# Nanobody designs against a class IV aminotransferase

The target is a class IV aminotransferase from the Terrabacteria group.

Target sequence: MKNQLVIHDGFSLNQSDFLLLETILWQAHDGYFVLDYHLQRLKNSAIYFDFSVDINSLKTQLNKLAESFLNQAYKVRLLLNSDGEITYQTMSLSPVKNQELVKLGMCCTPVDSTNIFLYHKTTNRQVYEIAKAAFPDCDDVLLWNERGEITETSIGNIVVELNGELLTPPVKCGLLAGTFRANLLDKGKIREEIMTMETLKYSNRIYIINSVKKWREAVLISH

Starting nanobody, numbered sequentially along the chain: QVQLQESGGGLVQAGGSLRLSCAASGRTSDIFNMGWFRQAPGKEREFVAAVRWDLGSTYYADSVKGRFTISRDNAKNTVFLQMNSLKPEDTAVYYCAGNETPGNYSSSSSYDYWGKGTQVTVSS

Predicted starting complex, target first:
Amino acid sequence: MKNQLVIHDGFSLNQSDFLLLETILWQAHDGYFVLDYHLQRLKNSAIYFDFSVDINSLKTQLNKLAESFLNQAYKVRLLLNSDGEITYQTMSLSPVKNQELVKLGMCCTPVDSTNIFLYHKTTNRQVYEIAKAAFPDCDDVLLWNERGEITETSIGNIVVELNGELLTPPVKCGLLAGTFRANLLDKGKIREEIMTMETLKYSNRIYIINSVKKWREAVLISH
Amino acid sequence: QVQLQESGGGLVQAGGSLRLSCAASGRTSDIFNMGWFRQAPGKEREFVAAVRWDLGSTYYADSVKGRFTISRDNAKNTVFLQMNSLKPEDTAVYYCAGNETPGNYSSSSSYDYWGKGTQVTVSS
Repeated sequence: MKNQLVIHDGFSLNQSDFLLLETILWQAHDGYFVLDYHLQRLKNSAIYFDFSVDINSLKTQLNKLAESFLNQAYKVRLLLNSDGEITYQTMSLSPVKNQELVKLGMCCTPVDSTNIFLYHKTTNRQVYEIAKAAFPDCDDVLLWNERGEITETSIGNIVVELNGELLTPPVKCGLLAGTFRANLLDKGKIREEIMTMETLKYSNRIYIINSVKKWREAVLISH
Repeated sequence: QVQLQESGGGLVQAGGSLRLSCAASGRTSDIFNMGWFRQAPGKEREFVAAVRWDLGSTYYADSVKGRFTISRDNAKNTVFLQMNSLKPEDTAVYYCAGNETPGNYSSSSSYDYWGKGTQVTVSS
């Protein structure tokens, strides 16, 4: 009956066009990695978009799901719709050797730091998909905003090693507040700093972080 | 969280060899580096060797290059220090250490977990 445009903070699109999502590492003997950070982020996004969610029921469902796990590690993908319905997808992870360096292409155009879908983990990923399509020979892309500030990649947050320090861009640059990023900040292992391409030129190393792969070293490919 | 237990220390003649072991237990999936430090009486704790857990890259203090070899057994969460051509100045308590982040592998402040140490004594 009613098509309602939701107009808040520049957002005018139909909110039912996307799902909220979380991707969580489970490991034998350790359980769900940084689970409380994942649940808090999901709850915050659900409140923002007016989605229903029952966090206690979700914890119960996740614990029951893990009773079926036979392998040493799983990636659990959780999808939440606006009515509070949840779908789970699980994938066993192989304990193979760590991956090679991630090849990053520098995105050709800035992201718009006012784009709300940068700040929430959703199925609306057009910003990342468009950016990656320009770099078929790279593994991922390094994004930056309209102020020339480095933000993130499509698969994780950025950490730069510079002069013995581990630095990560602040969320206000236009990036997702990663759960592993949040855990590392709370432990005092990394700190926020606004960074530019100039900063990267003088860095010792670049890392991509997320809660599934944790740390992956990356190299920026000049084109 | 992560506990580290060294073994393999002892008394050895100059020019001899020893092999130290460090077993890690607990939440070992987060380990980024494992390393060895040593402290002689009246001296500051100093870096000996480190191995990057994911890539296997190794690093050595100049004083031990060519004589010591660090290695790992990922299946057993164990790191080893093979010490050859030992000198009296290698006499120290040897500590195993581990961390969860990249950083200066040669700085003791970059390490989060420490063993209790094992004594190595090299007689002349």

All structures and binding outcomes here are computed predictions, and none has been tested by experiment.

## Round 1: S29T and R52K

S29T in CDR1 and R52K in CDR2 are together predicted to weaken binding relative to the starting design, which serves as the reference. There, the binder's Ser29 hydrogen-bonds to target Gln27, while its Arg52 forms a salt bridge with target Glu217 and lies near the like-charged target Arg205. Both substitutions are conservative, yet the variant has no reliable pose. Threonine's extra methyl group or lysine's different reach could be responsible. Neither change is kept.

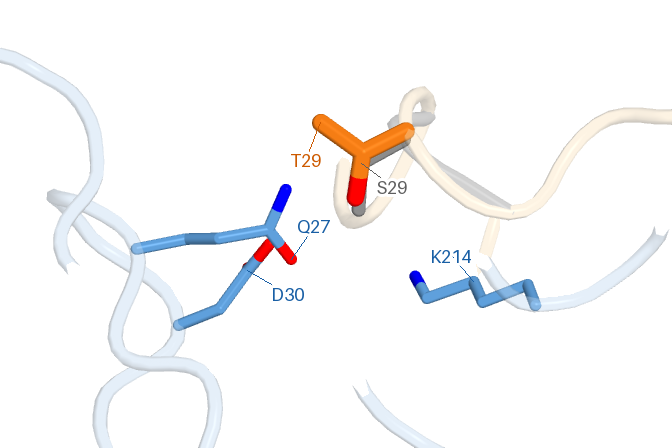
S29T is overlaid on the earlier pose near target Gln27, Asp30 and Lys214, with the old side chain gray, the new one orange and target residues blue. Only one of the repeated predictions is pictured each time, with dashes for its possible hydrogen bonds; only those that persist from model to model count as bonds in the text.

## Round 2: R52M and T101N

Predicted affinity is lower with R52M in CDR2 and T101N in CDR3. Methionine cannot form the binder's salt bridge to target Glu217, and asparagine is more polar than the binder's Thr101, which rests against target Lys189 and Trp215. Either loss might matter, but the model cannot place this variant with confidence. The reference stands.

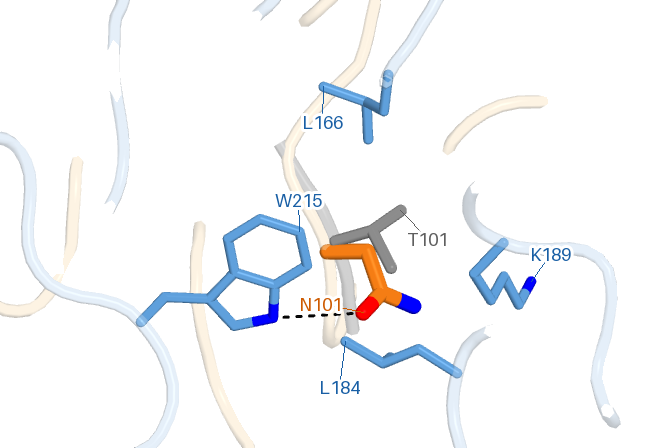
T101N is shown with target Leu166, Leu184, Lys189 and Trp215.

## Round 3: P102A

On its own, P102A in CDR3 is predicted to diminish binding. The binder's Pro102 nestles against target Leu166, Tyr207 and Trp215, a largely nonpolar patch well suited to its ring. With alanine, no dependable pose emerges. Alanine offers less surface and frees the backbone, so the proline probably contributes packing, loop shape or both. It stays.

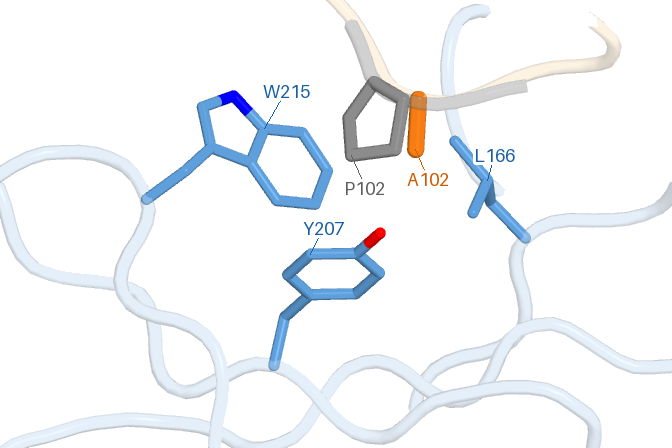
P102A is overlaid on the earlier pose beside target Leu166, Tyr207 and Trp215.

## Round 4: L55V

L55V in CDR2 is predicted to strengthen binding. The binder's Leu55 only grazes target Asn98, Gln99 and Glu217, whereas Val55 sits against target Val96. A shorter, branched side chain may let the loop settle more comfortably, with a nonpolar partner in place of loose polar neighbours. This variant becomes the reference.

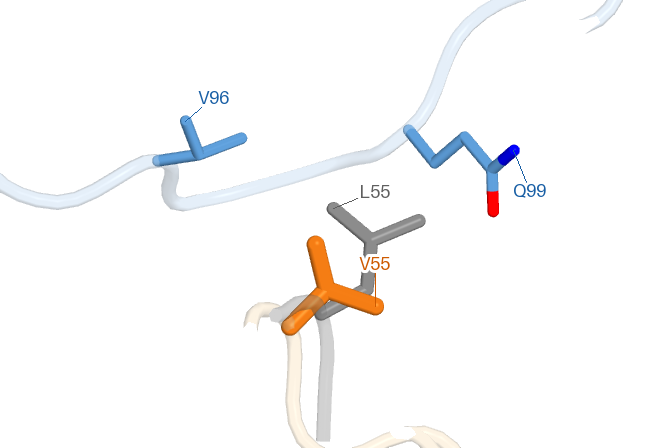
L55V is shown near target Val96 and Gln99, with the old binder overlaid on the new pose.

## Round 5: R52T

With R52T in CDR2, predicted affinity is much lower. In the current reference, the binder's Arg52 no longer pairs with target Glu217 and merely brushes target Trp215, so its contacts do not explain so large a drop. The threonine variant lacks a trustworthy pose, as did the variants containing lysine or methionine here. Arginine may support the binder's own loop arrangement, though only this round tests the position alone. Arg52 is retained.

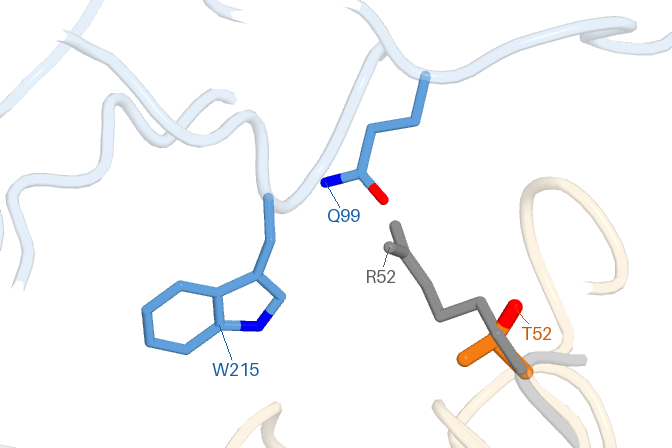
R52T is overlaid on the earlier pose near target Gln99 and Trp215.

## Round 6: G103L

G103L in CDR3 is predicted to boost binding. The binder's Gly103 has no persistent contact, while Leu103 lies against target Glu161, Gly164 and Leu166. The added side chain likely extends the nonpolar patch covered by its neighbour Pro102. CDR1 also gains contacts: the binder's Thr28 hydrogen-bonds to target Asp30, including through the backbone, and its Ser29 meets target Phe33. The reference now carries L55V and G103L.

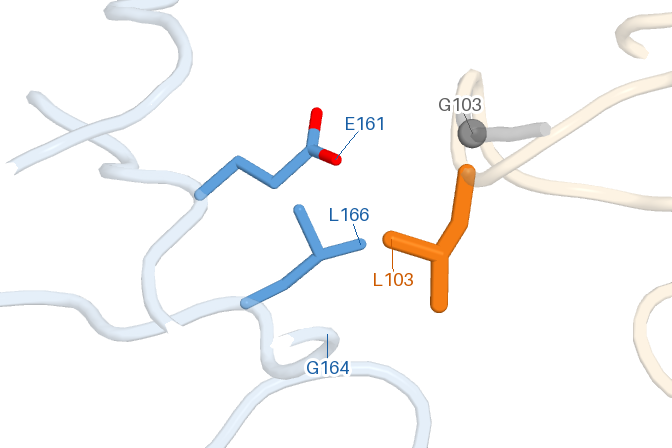
G103L is shown with target Glu161, Gly164 and Leu166.

## Round 7: N99T and S107D

The CDR3 changes N99T and S107D leave predicted affinity about the same. Neither binder position holds a steady contact with the target before or after, which may be why a branched side chain and an added negative charge are tolerated. The pair is not carried forward.

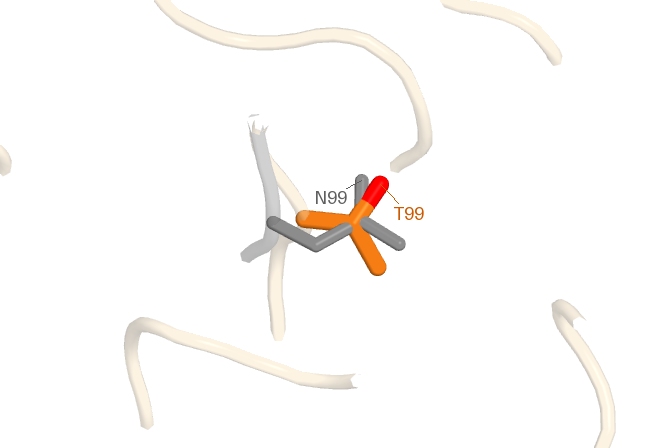
N99T is shown with no target residue close enough to draw.

## Round 8: S57R

S57R in CDR2 makes little difference to predicted binding. Like the serine it replaces, the binder's Arg57 finds no lasting partner on the target, despite its length and charge. A backbone hydrogen bond between binder Thr28 and target Asp30 disappears without evident cost. The reference is unchanged.

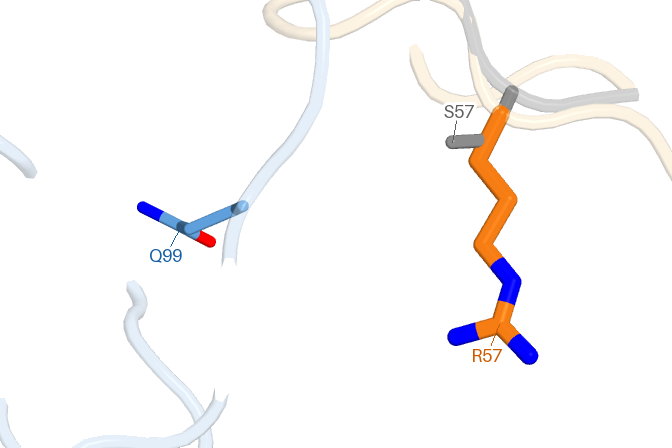
S57R is shown near target Gln99.

## Round 9: D30N and E100D

Combining D30N in CDR1 with E100D in CDR3 is predicted to weaken binding. In the reference, the binder's Asp30 and Glu100 both form salt bridges with target Lys187, and neither replacement does. The neutral Asn30 instead touches target Phe33 and hydrogen-bonds to target Asn183. The shorter Asp100 keeps only the packing against target Lys189. Binder Thr28 also loses its hydrogen bonds to target Asp30.

Leaving Lys187 without these acidic partners is a plausible cause, although the effects of the two changes cannot be separated. Both are dropped.

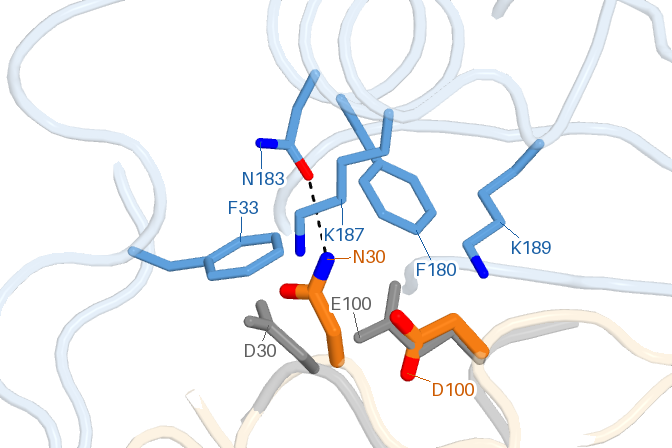
E100D and D30N are shown with target Phe33, Phe180, Asn183, Lys187 and Lys189.

## Round 10: F32Y and N104D

Predicted affinity is higher with F32Y in CDR1 and N104D in CDR3. The binder's Tyr32 lies against target Trp215 as phenylalanine did, preserving the aromatic contact while adding a hydroxyl group. Binder position 104 has no stable contact as either asparagine or aspartate. The contacts therefore do not account for the gain, and neither change can take the credit alone. Both enter the reference.

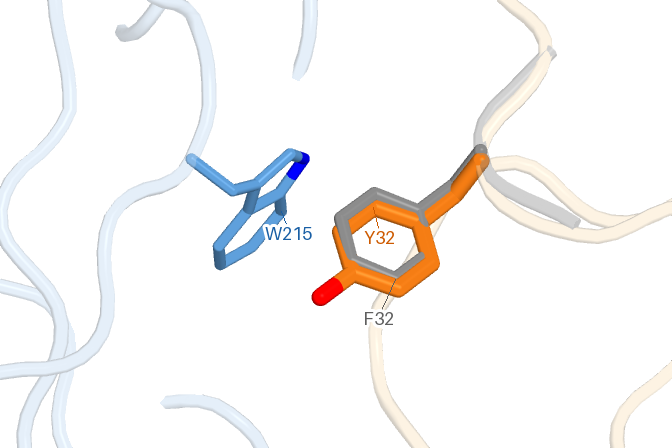
F32Y is shown beside target Trp215.

## Round 11: G26N and Y32E

G26N and Y32E, both in CDR1, are predicted to diminish binding sharply. The binder's Gly26 makes only glancing contact with target Asp30, and Asn26 makes no steady contact. Binder Glu32 still reaches target Trp215, but a charged carboxylate is probably a poor substitute for a ring against the tryptophan. Losing glycine's backbone freedom could also disturb the loop. The reference keeps Gly26 and Tyr32.

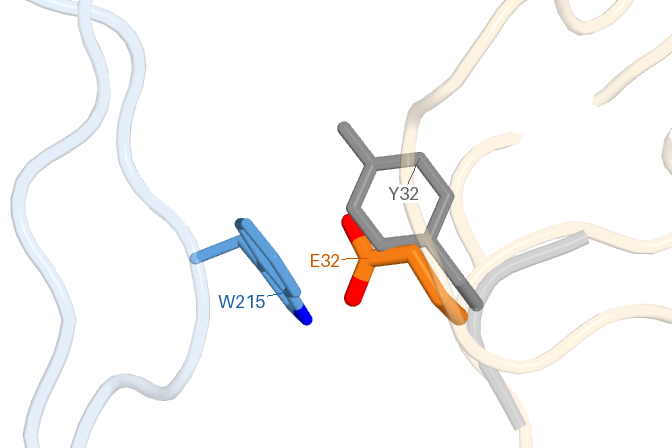
Y32E is shown beside target Trp215.

## Round 12: N99K and S110N

Together, N99K and S110N in CDR3 are predicted to strengthen binding. Neither binder position engages the target consistently, before or after. The differences appear elsewhere: the binder's Asp54 gains a salt bridge with target Lys214, while its Thr101 stops packing against target Trp215. This suggests an indirect adjustment of the loops, but does not reveal which change drives it. Both join the reference.

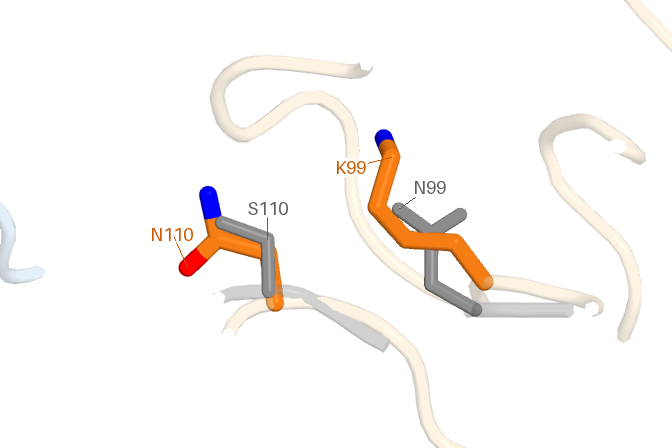
N99K and S110N are shown with no target residue close enough to draw.

## Round 13: Y105P

Predicted affinity is essentially unchanged by Y105P in CDR3. Neither tyrosine nor proline at this binder position has a sustained contact with the target. The variant loses a hydrogen bond from binder Thr28 to target Asp30 and the salt bridge from binder Asp54 to target Lys214, so that bridge may not be the whole explanation for the previous gain. The change is not adopted.

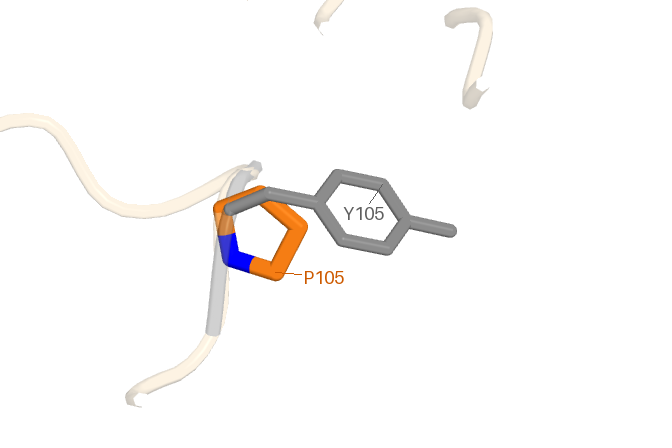
Y105P is shown with no target residue close enough to draw.

## Round 14: T28I and S29R

For T28I and S29R in CDR1, predicted affinity is lower. The binder's Thr28 hydrogen-bonds to target Asp30, whereas Ile28 has no hydroxyl and loses steady contact. The binder's Ser29 hydrogen-bonds to target Gln27 and Asp30. Arg29 preserves the packing against target Asp30 and Phe33 and hydrogen bonds involving the backbone with target Asp30 and Lys214, but loses the link to Gln27 and forms no salt bridge. Small hydroxyl side chains seem to fit this polar site better, though neither change is tested alone. The reference stays.

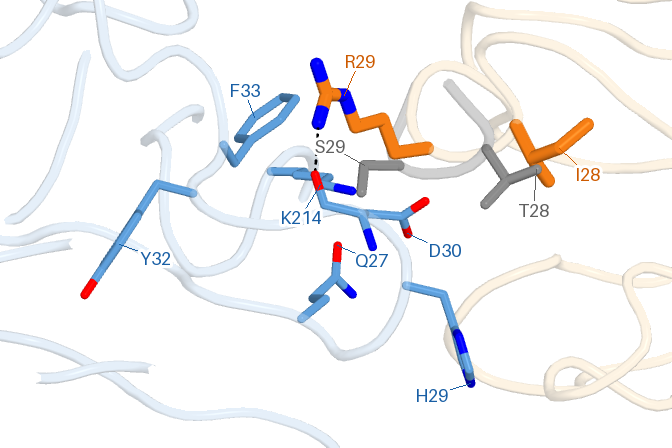
S29R and T28I are shown with target Gln27, His29, Asp30, Tyr32, Phe33 and Lys214.

## The final design

The best design is the reference from round 12, carrying F32Y, L55V, N99K, G103L, N104D and S110N. Its predicted affinity is much higher than that of the starting nanobody, and its interface is modelled with confidence.

Final sequence: QVQLQESGGGLVQAGGSLRLSCAASGRTSDIYNMGWFRQAPGKEREFVAAVRWDVGSTYYADSVKGRFTISRDNAKNTVFLQMNSLKPEDTAVYYCAGKETPLDYSSSSNYDYWGKGTQVTVSS

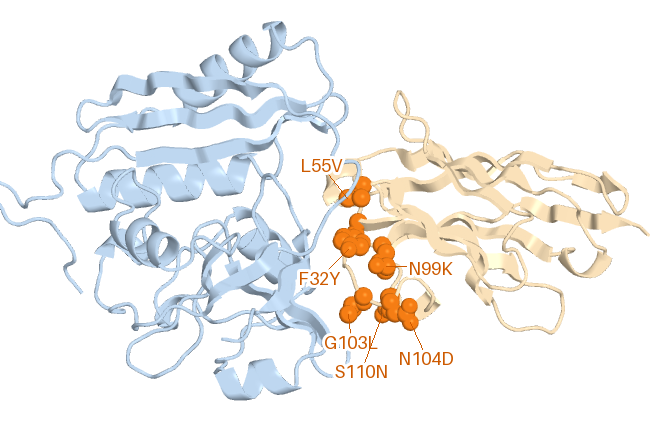
The final complex is shown with the target pale blue, the binder pale orange and the side chains that differ from the start as orange spheres.

## What the predictions favor

The predictions favor nonpolar cover for target Leu166, Tyr207 and Trp215. The binder supplies it through Thr101, the ring of Pro102, the bulk of Leu103 and an aromatic residue at position 32. A compact valine suits binder position 55, which rests against target Gln99 in the final model.

The target's lysines appear to want acidic partners: binder Asp30 and Glu100 for Lys187, Asp112 for Lys189 and, less critically, Asp54 for Lys214. Around target Gln27 and Asp30, the models favor the small hydrogen-bonding side chains of binder Thr28 and Ser29. The binder's framework residue Asn77 adds a hydrogen bond to target His29, though it is never varied.

On the binder, the clearest changes to avoid are trimming Pro102 and replacing Arg52, however lightly the arginine touches the target. Paired changes also argue against an acid at position 32, bulky residues at 28 and 29, and neutralizing Asp30 or shortening Glu100. Positions 57, 105 and 107 tolerate the substitutions tried, while Lys99, Asp104 and Asn110 are worth keeping because they accompany predicted gains despite making no steady contact.